The target is a DNA primase, or a domain of one, with the sequence: MSYPNHKNRKYKFRLNKDLLPRVPEYLSEHGFEHDRSKTWSMILCPFHDDTNPSLSINLNIGCFNCFACGTKGGDLIAFHMKFKKISFIDACKDLGAWEECK

The starting binder is a nanobody with the sequence: QLQLVESGGGLVQAGGSMRLSCAASGTFHVAAMGWHRQAPGKQRELVAKIYYERITYDDSVKGRFTISRDNTKNTVYLQMNSLKVEDTAVYYCAARSVIRSSIEYWGQGTQVTVSS

This is the structural model for those sequences.
């Protein structure tokens, strides 16, 4: 009886970037007013008490920089991590992009 | 337009507790919600505020008051414990929408009276 390959299935999890929400949909879901007509949009910064949009975010990949408080990051996952104050893995799970490897 | 519906308030003895509620209605997301109060002869002052994930309390209420938000209902709550006579005031709900975020909307206010 030789079933080692079937019994040796390794279930690992990974980030699948294709499953990430698109940045404009993410921003709308979380209540961030933005301008979809531009690659870079100014939004209210959630990392300091902001009354005028001061955070620039890229609507393709989600990299961001706040010109008022200096908070920045390289993608939507980094934004979500800082916004919810959670780990990388938890952010990937929240964003629906943490999938089982086969 | 944002409408704010306050509930709670009334008379309570010193040392007691009270919970205020404020629901925001409308077709838009709310960036900030909070509570201000105005005692007789005084200026209106911030009590507590939630802005996205950030919470701010006035020093006079820290440890006694807790602000919380139900994101699914656009509702903010103020749990007031260990109430003092100096907490007597009209309490106002305030909110800012994500659209035109410099505009602040106010409820009609609710009286909280703390008797000794």
């Amino acid at each position: 009886m030789s079933y080692p390959n079937h019994k040796n299935r390794k279930y690992k999890f990974r980030l699948n970037k294709d499953l990430l929400p698109r940045v404009p949909e993410y921003l709308s879901e979380h209540g961030f007013e933005h301008d979809r007509s531009k690659t870079w949009s100014m939004i209210l910064c959630p990392f300091h008490d902001d009354t005028n949009p001061s955070l620039s975010i890229n609507l393709n990949i989600g990299c961001f920089n706040c010109f008022a408080c200096g908070t920045k990051g390289g993608d939507l996952i980094a934004f979500h991590m800082k916004f919810k104050k959670i780990s990388f893995i938890d952010a990937c799970k929240d964003l629906g992009a943490w999938e089982e490897c086969k | 337009q944002l409408q704010l519906v306050e509930s709670g308030g009334g008379l309570v003895q010193a040392g007691g507790s009270m919970r205020l509620s404020c629901a925001a209605s409308g077709t838009f997301h709310v960036a900030a919600m909070g509570w201000h109060r105005q005692a007789p002869g005084k200026q209106r002052e911030l009590v507590a505020k939630i802005y996205y994930e950030r919470i701010t309390y006035d020093d006079s209420v820290k440890g006694r008051f807790t602000i919380s938000r139900d994101n699914t209902k656009n509702t903010v709550y103020l749990q007031m414990n260990s109430l003092k006579v100096e907490d007597t005031a009209v309490y106002y709900c305030a909110a800012r929408s994500v659209i035109r975020s410099s505009i602040e909307y106010w409820g009609q206010g609710t009286q909280v009276t703390v008797s000794s």

Residues are numbered sequentially along each chain, not by an antibody scheme. None of these binders has been made or assayed, so all structures and binding effects are predictions.

The site consists mostly of target loops, Gly31 to Glu33 and Leu44 to Thr51, together with the helical Phe83 and Lys84. The nanobody's CDR2 reaches all three segments, CDR3 meets both loops, and CDR1 lies against target Gly31. Each candidate is built on, and compared with, the best design so far, called the template.

Variant R54W has far lower predicted affinity than the starting template. In CDR2, Arg54 lies against target Phe47 and His48, hydrogen-bonds to the Phe47 backbone and forms a salt bridge with Asp49. With tryptophan, the nanobody cannot be placed reliably on the target, perhaps because the broad, rigid indole does not fit beside this loop.

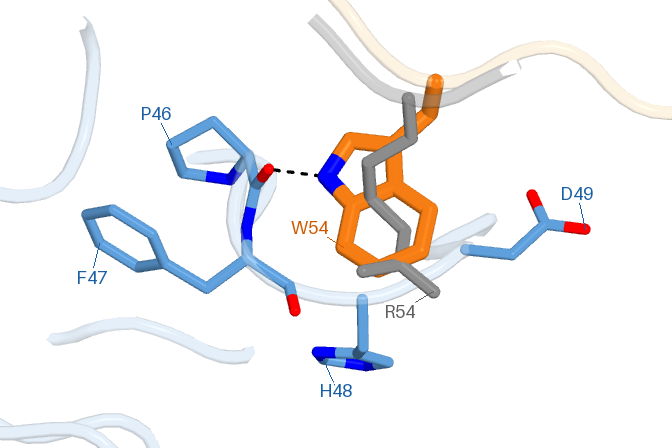
R54W is shown with the old side chain in gray, the new one in orange, and target Pro46, Phe47, His48 and Asp49 in blue. Here and below, any dashes link polar atoms that lie close in one sampled model; a bond that most other predictions lack is treated as absent in the text.

I99S, when placed in the template, shifts predicted binding favorably. Ile99 in CDR3 rests against target Glu33, whereas serine only grazes it. A small polar group probably suits this charged neighbor better than a hydrocarbon does. The change is carried forward.

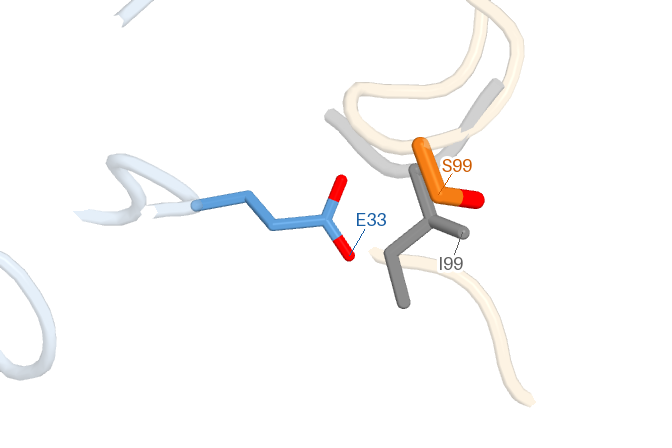
I99S is shown beside target Glu33.

With Y51L, affinity is expected to decrease sharply. Tyr51 in CDR2 fits against target Cys45, Pro46, His48, Asp49 and Asp50, and hydrogen-bonds to the backbone of Cys45 and Asp50. The leucine candidate yields no dependable complex, plausibly because it lacks both the flat ring and the hydroxyl. Tyrosine stays.

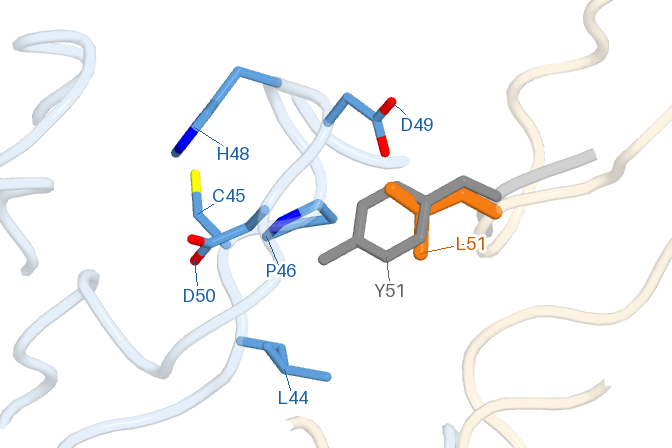
Y51L is shown against the target loop from Leu44 to Asp50.

In this binder, A31L greatly reduces computed binding. Ala31 in CDR1 makes only glancing contact with target Leu44, yet leucine here leaves the binding mode uncertain. A light contact need not imply spare room, and the larger side chain may crowd its surroundings.

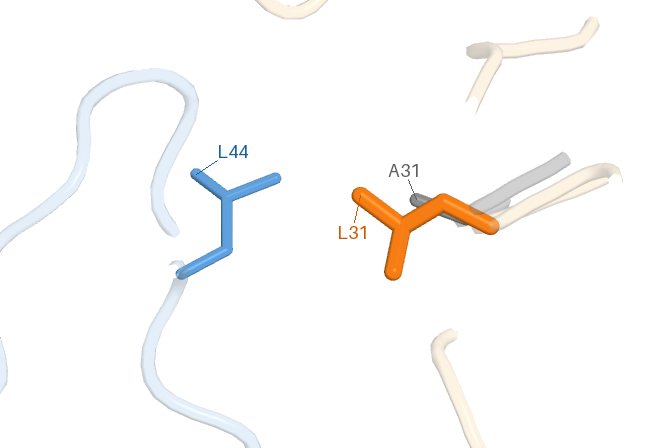
A31L is shown next to target Leu44.

The model indicates that R54L greatly strengthens the interface. In the current template, Arg54 still contacts target Phe47 and His48 and bonds to the Phe47 backbone, but shows no salt bridge. Leucine gives up the hydrogen bond and rests on His48, while binder Tyr52 gains contact with target Leu44. Unlike tryptophan, a moderately sized hydrophobic residue may let CDR2 settle against the site. This candidate becomes the template.

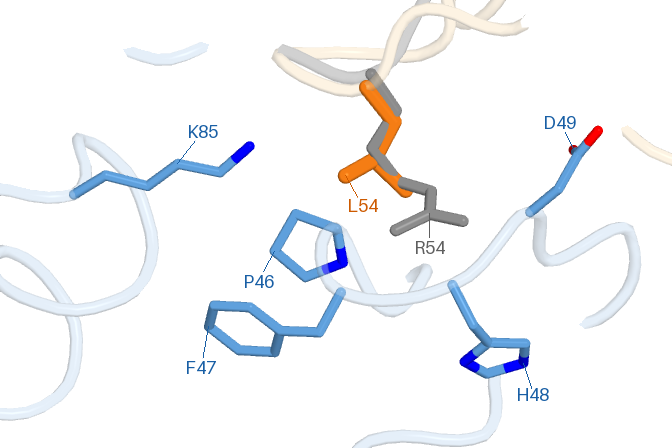
R54L is shown with target Pro46 to Asp49 and Lys85.

Predicted affinity for variant A31K is far lower than for the template. Where alanine brushes target Leu44, lysine introduces a long, charged chain, and no trustworthy arrangement emerges. Since uncharged leucine also fares badly, size is the simpler explanation.

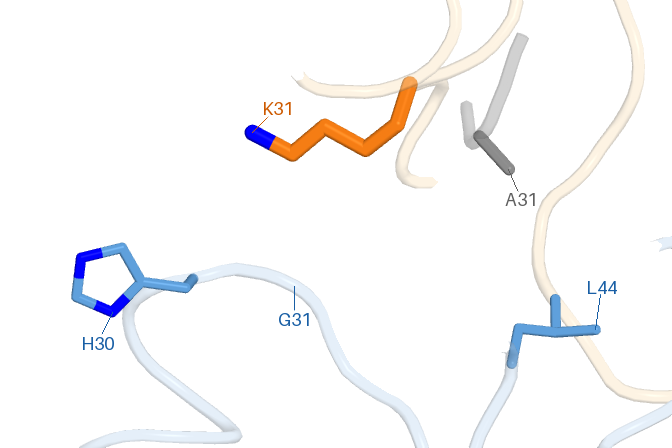
A31K is shown near target His30, Gly31 and Leu44.

Placing A31M in the template gives a large unfavorable shift in modelled binding. Methionine is neutral, unbranched and flexible, but putting it beside target Leu44 again leaves the complex unresolved. This supports the inference that the position has little room, and alanine remains.

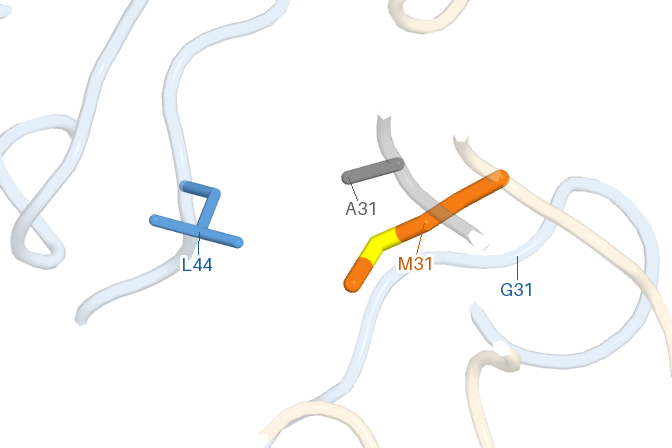
A31M is shown with target Gly31 and Leu44.

In the event of Y51R, affinity is predicted to fall steeply. Arginine can donate hydrogen bonds, but no reliable complex shows it reproducing those of Tyr51 to the target backbone at Cys45 and Asp50. The acidic Asp49 and Asp50 might seem to invite a positive charge, yet aromatic shape appears to matter more.

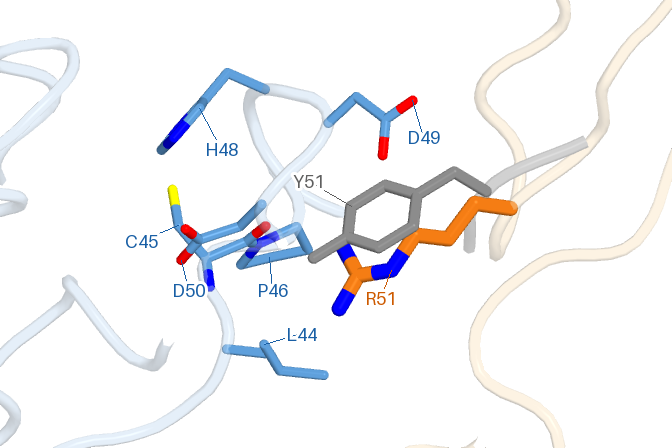
Y51R is laid onto the earlier design's pose, beside target Cys45, Pro46 and His48 to Asp50.

In this binder, S101A boosts predicted binding. Ser101 in CDR3 contacts target Leu44 and Thr51 and hydrogen-bonds to the Thr51 backbone. Alanine keeps both packing contacts without the bond. The hydroxyl may not repay the cost of leaving water, whereas a methyl group sits comfortably by leucine. The template takes up this change.

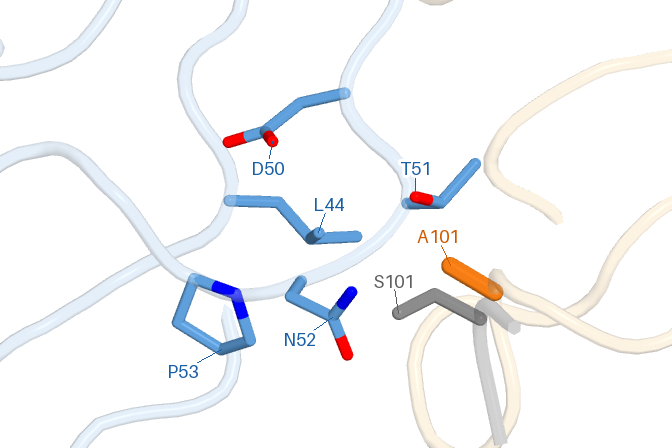
S101A is shown with target Leu44 and Asp50 to Pro53.

According to the model, V98P weakens the interface. Val98 in CDR3 lies against target Glu33 and Leu44, and proline trades both for Gly31. Binder His29 also gains contact with Gly31 and a hydrogen bond to the backbone of target Ser28. These additions apparently do not offset the lost packing or proline's constraint on the loop, and valine is retained.

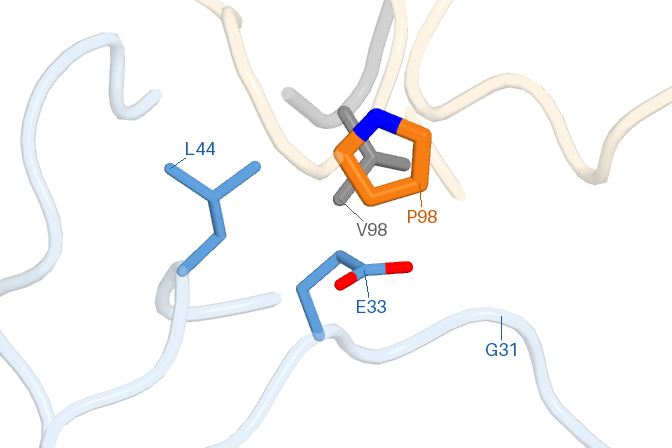
V98P is shown among target Gly31, Glu33 and Leu44.

Variant Y52P has much lower computed affinity than the template. Tyr52 in CDR2 hydrogen-bonds to the backbone of target Gly31 and covers a hydrophobic patch of Phe32, Leu44, Pro46 and Phe83. The proline candidate has no well-defined placement, probably because it cannot span this patch and may also distort CDR2.

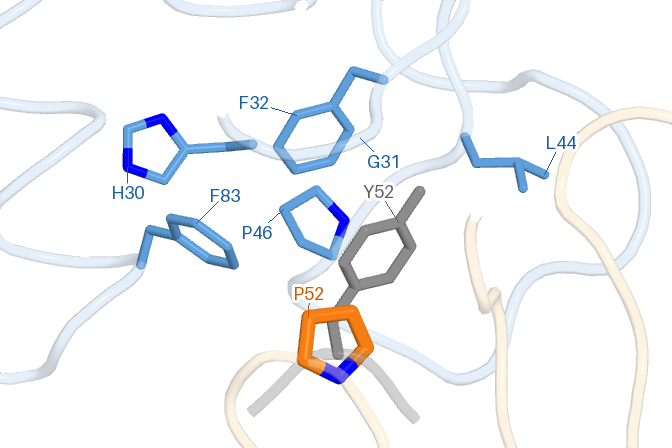
Y52P is laid onto the earlier design's pose, near target Gly31, Phe32, Leu44, Pro46 and Phe83.

S99G, introduced into the template, shifts predicted binding very unfavorably. Serine scarcely meets target Glu33, while glycine bonds to it through its backbone, and binder Ser102 gains a hydrogen bond to the backbone of target Thr51. However, binder Tyr52 and Ala101 both lose target Leu44, and binder Arg96 loses its bond to the backbone of target Asp50. Glycine's flexibility may let CDR3 rearrange at the expense of more valuable contacts.

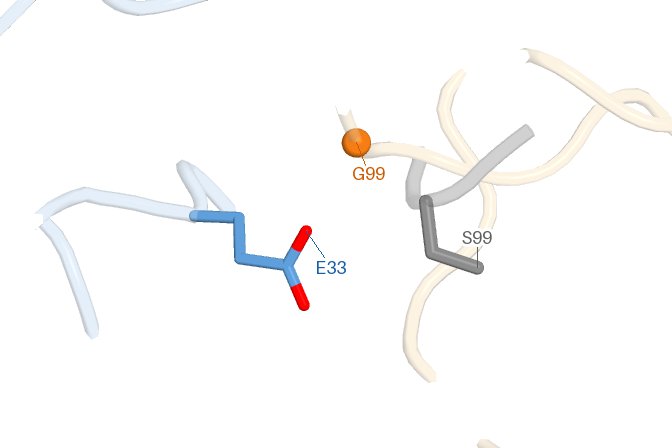
S99G is shown next to target Glu33.

With S99L, affinity is expected to decrease. Leucine presses against target Glu33 where serine only skims it, and binder Tyr52 loses contact with target Leu44. As with the original isoleucine, hydrophobic bulk seems poorly matched to the carboxylate. Serine stays.

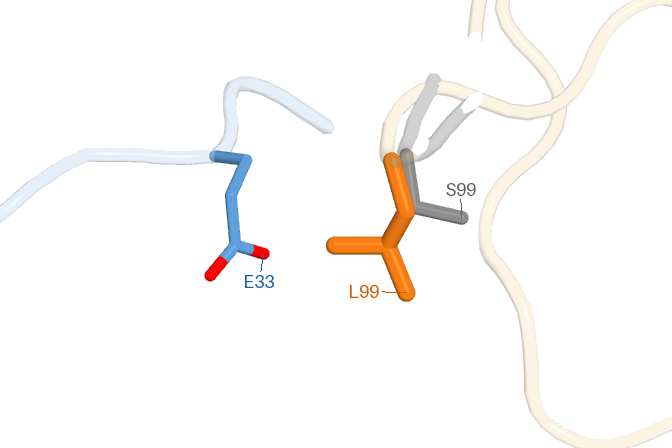
S99L is shown with target Glu33.

In this nanobody, Y52V severely reduces modelled binding. Valine is hydrophobic and spares the backbone proline's constraint, yet it too gives no convincing complex. The position probably needs tyrosine's reach across target Phe32, Pro46 and Phe83, its bond to Gly31, or both.

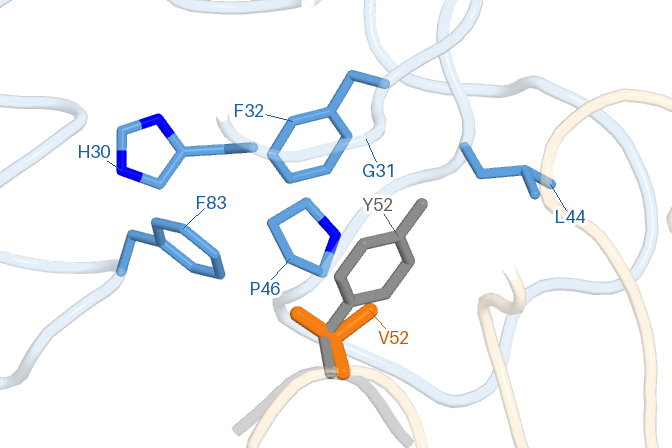
Y52V is shown among target Gly31, Phe32, Leu44, Pro46 and Phe83.

The model finds that A101L greatly weakens the interface. Alanine fits against target Leu44 and Thr51, whereas leucine leaves the nanobody's position in doubt. Since serine and alanine are both accommodated, the likely limit is space.

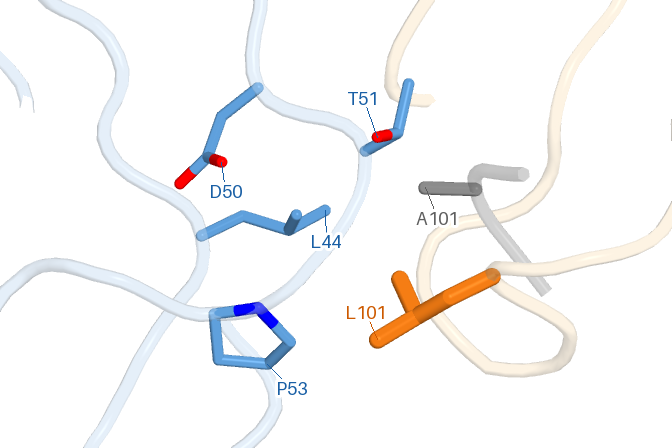
A101L is shown beside target Leu44, Asp50, Thr51 and Pro53.

Variant Y51R, now made on the template carrying Ala101, again has far lower predicted affinity. Tyrosine's packing and backbone bonds between target Cys45 and Asp50 give way to an uncertain complex, suggesting that the change in CDR3 does not ease the dependence on Tyr51.

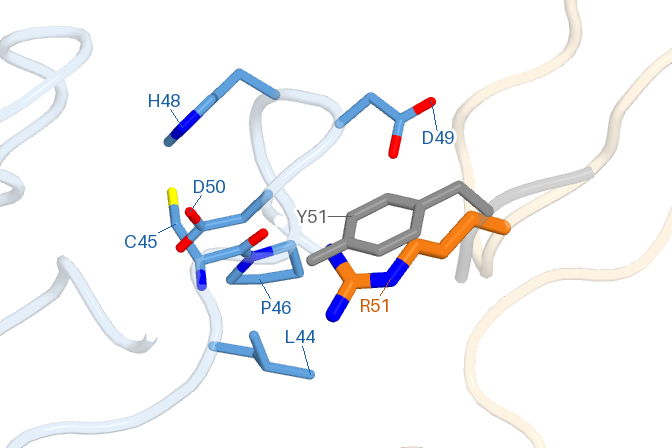
Y51R is overlaid on the earlier design's pose, along the target loop from Leu44 to Asp50.

The best design overall is I99S+R54L+S101A, which has a confidently modelled interface and is predicted to bind far better than the start. Its sequence is: QLQLVESGGGLVQAGGSMRLSCAASGTFHVAAMGWHRQAPGKQRELVAKIYYELITYDDSVKGRFTISRDNTKNTVYLQMNSLKVEDTAVYYCAARSVSRASIEYWGQGTQVTVSS

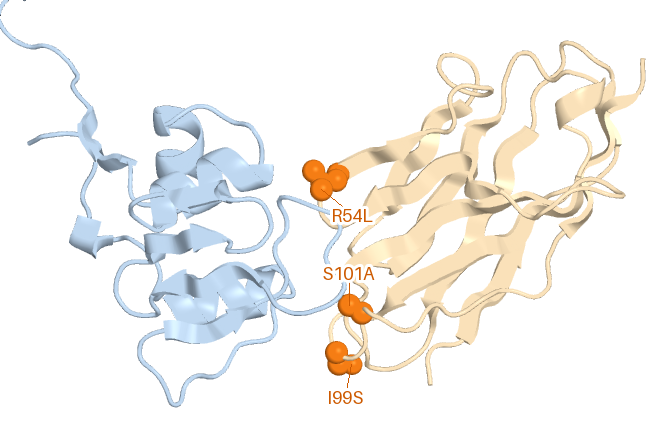
The whole complex is shown with the target in pale blue, the nanobody in pale orange and the side chains of I99S+R54L+S101A as orange spheres.

Against this target, the predictions favor an interface carried by two CDR2 tyrosines, with Tyr51 along the target's Cys45 to Asp50 loop and Tyr52 over its hydrophobic patch. Beside them, leucine suits binder position 54 better than arginine or tryptophan, resting on target Phe47 and His48 in the final complex. Salt bridges join binder Lys49 and Arg96 to target Asp49, and binder Glu53 to target Lys84, although no candidate tests their worth.

Around this core, the predictions favor small residues on the binder: alanine at 31 and 101 and valine at 98, all near target Leu44, and serine at 99 by target Glu33. They disfavor replacing either tyrosine, adding bulk at 31 or 101, placing a large hydrophobic residue at 99, and altering the CDR3 backbone with proline at 98 or glycine at 99, even when new hydrogen bonds result.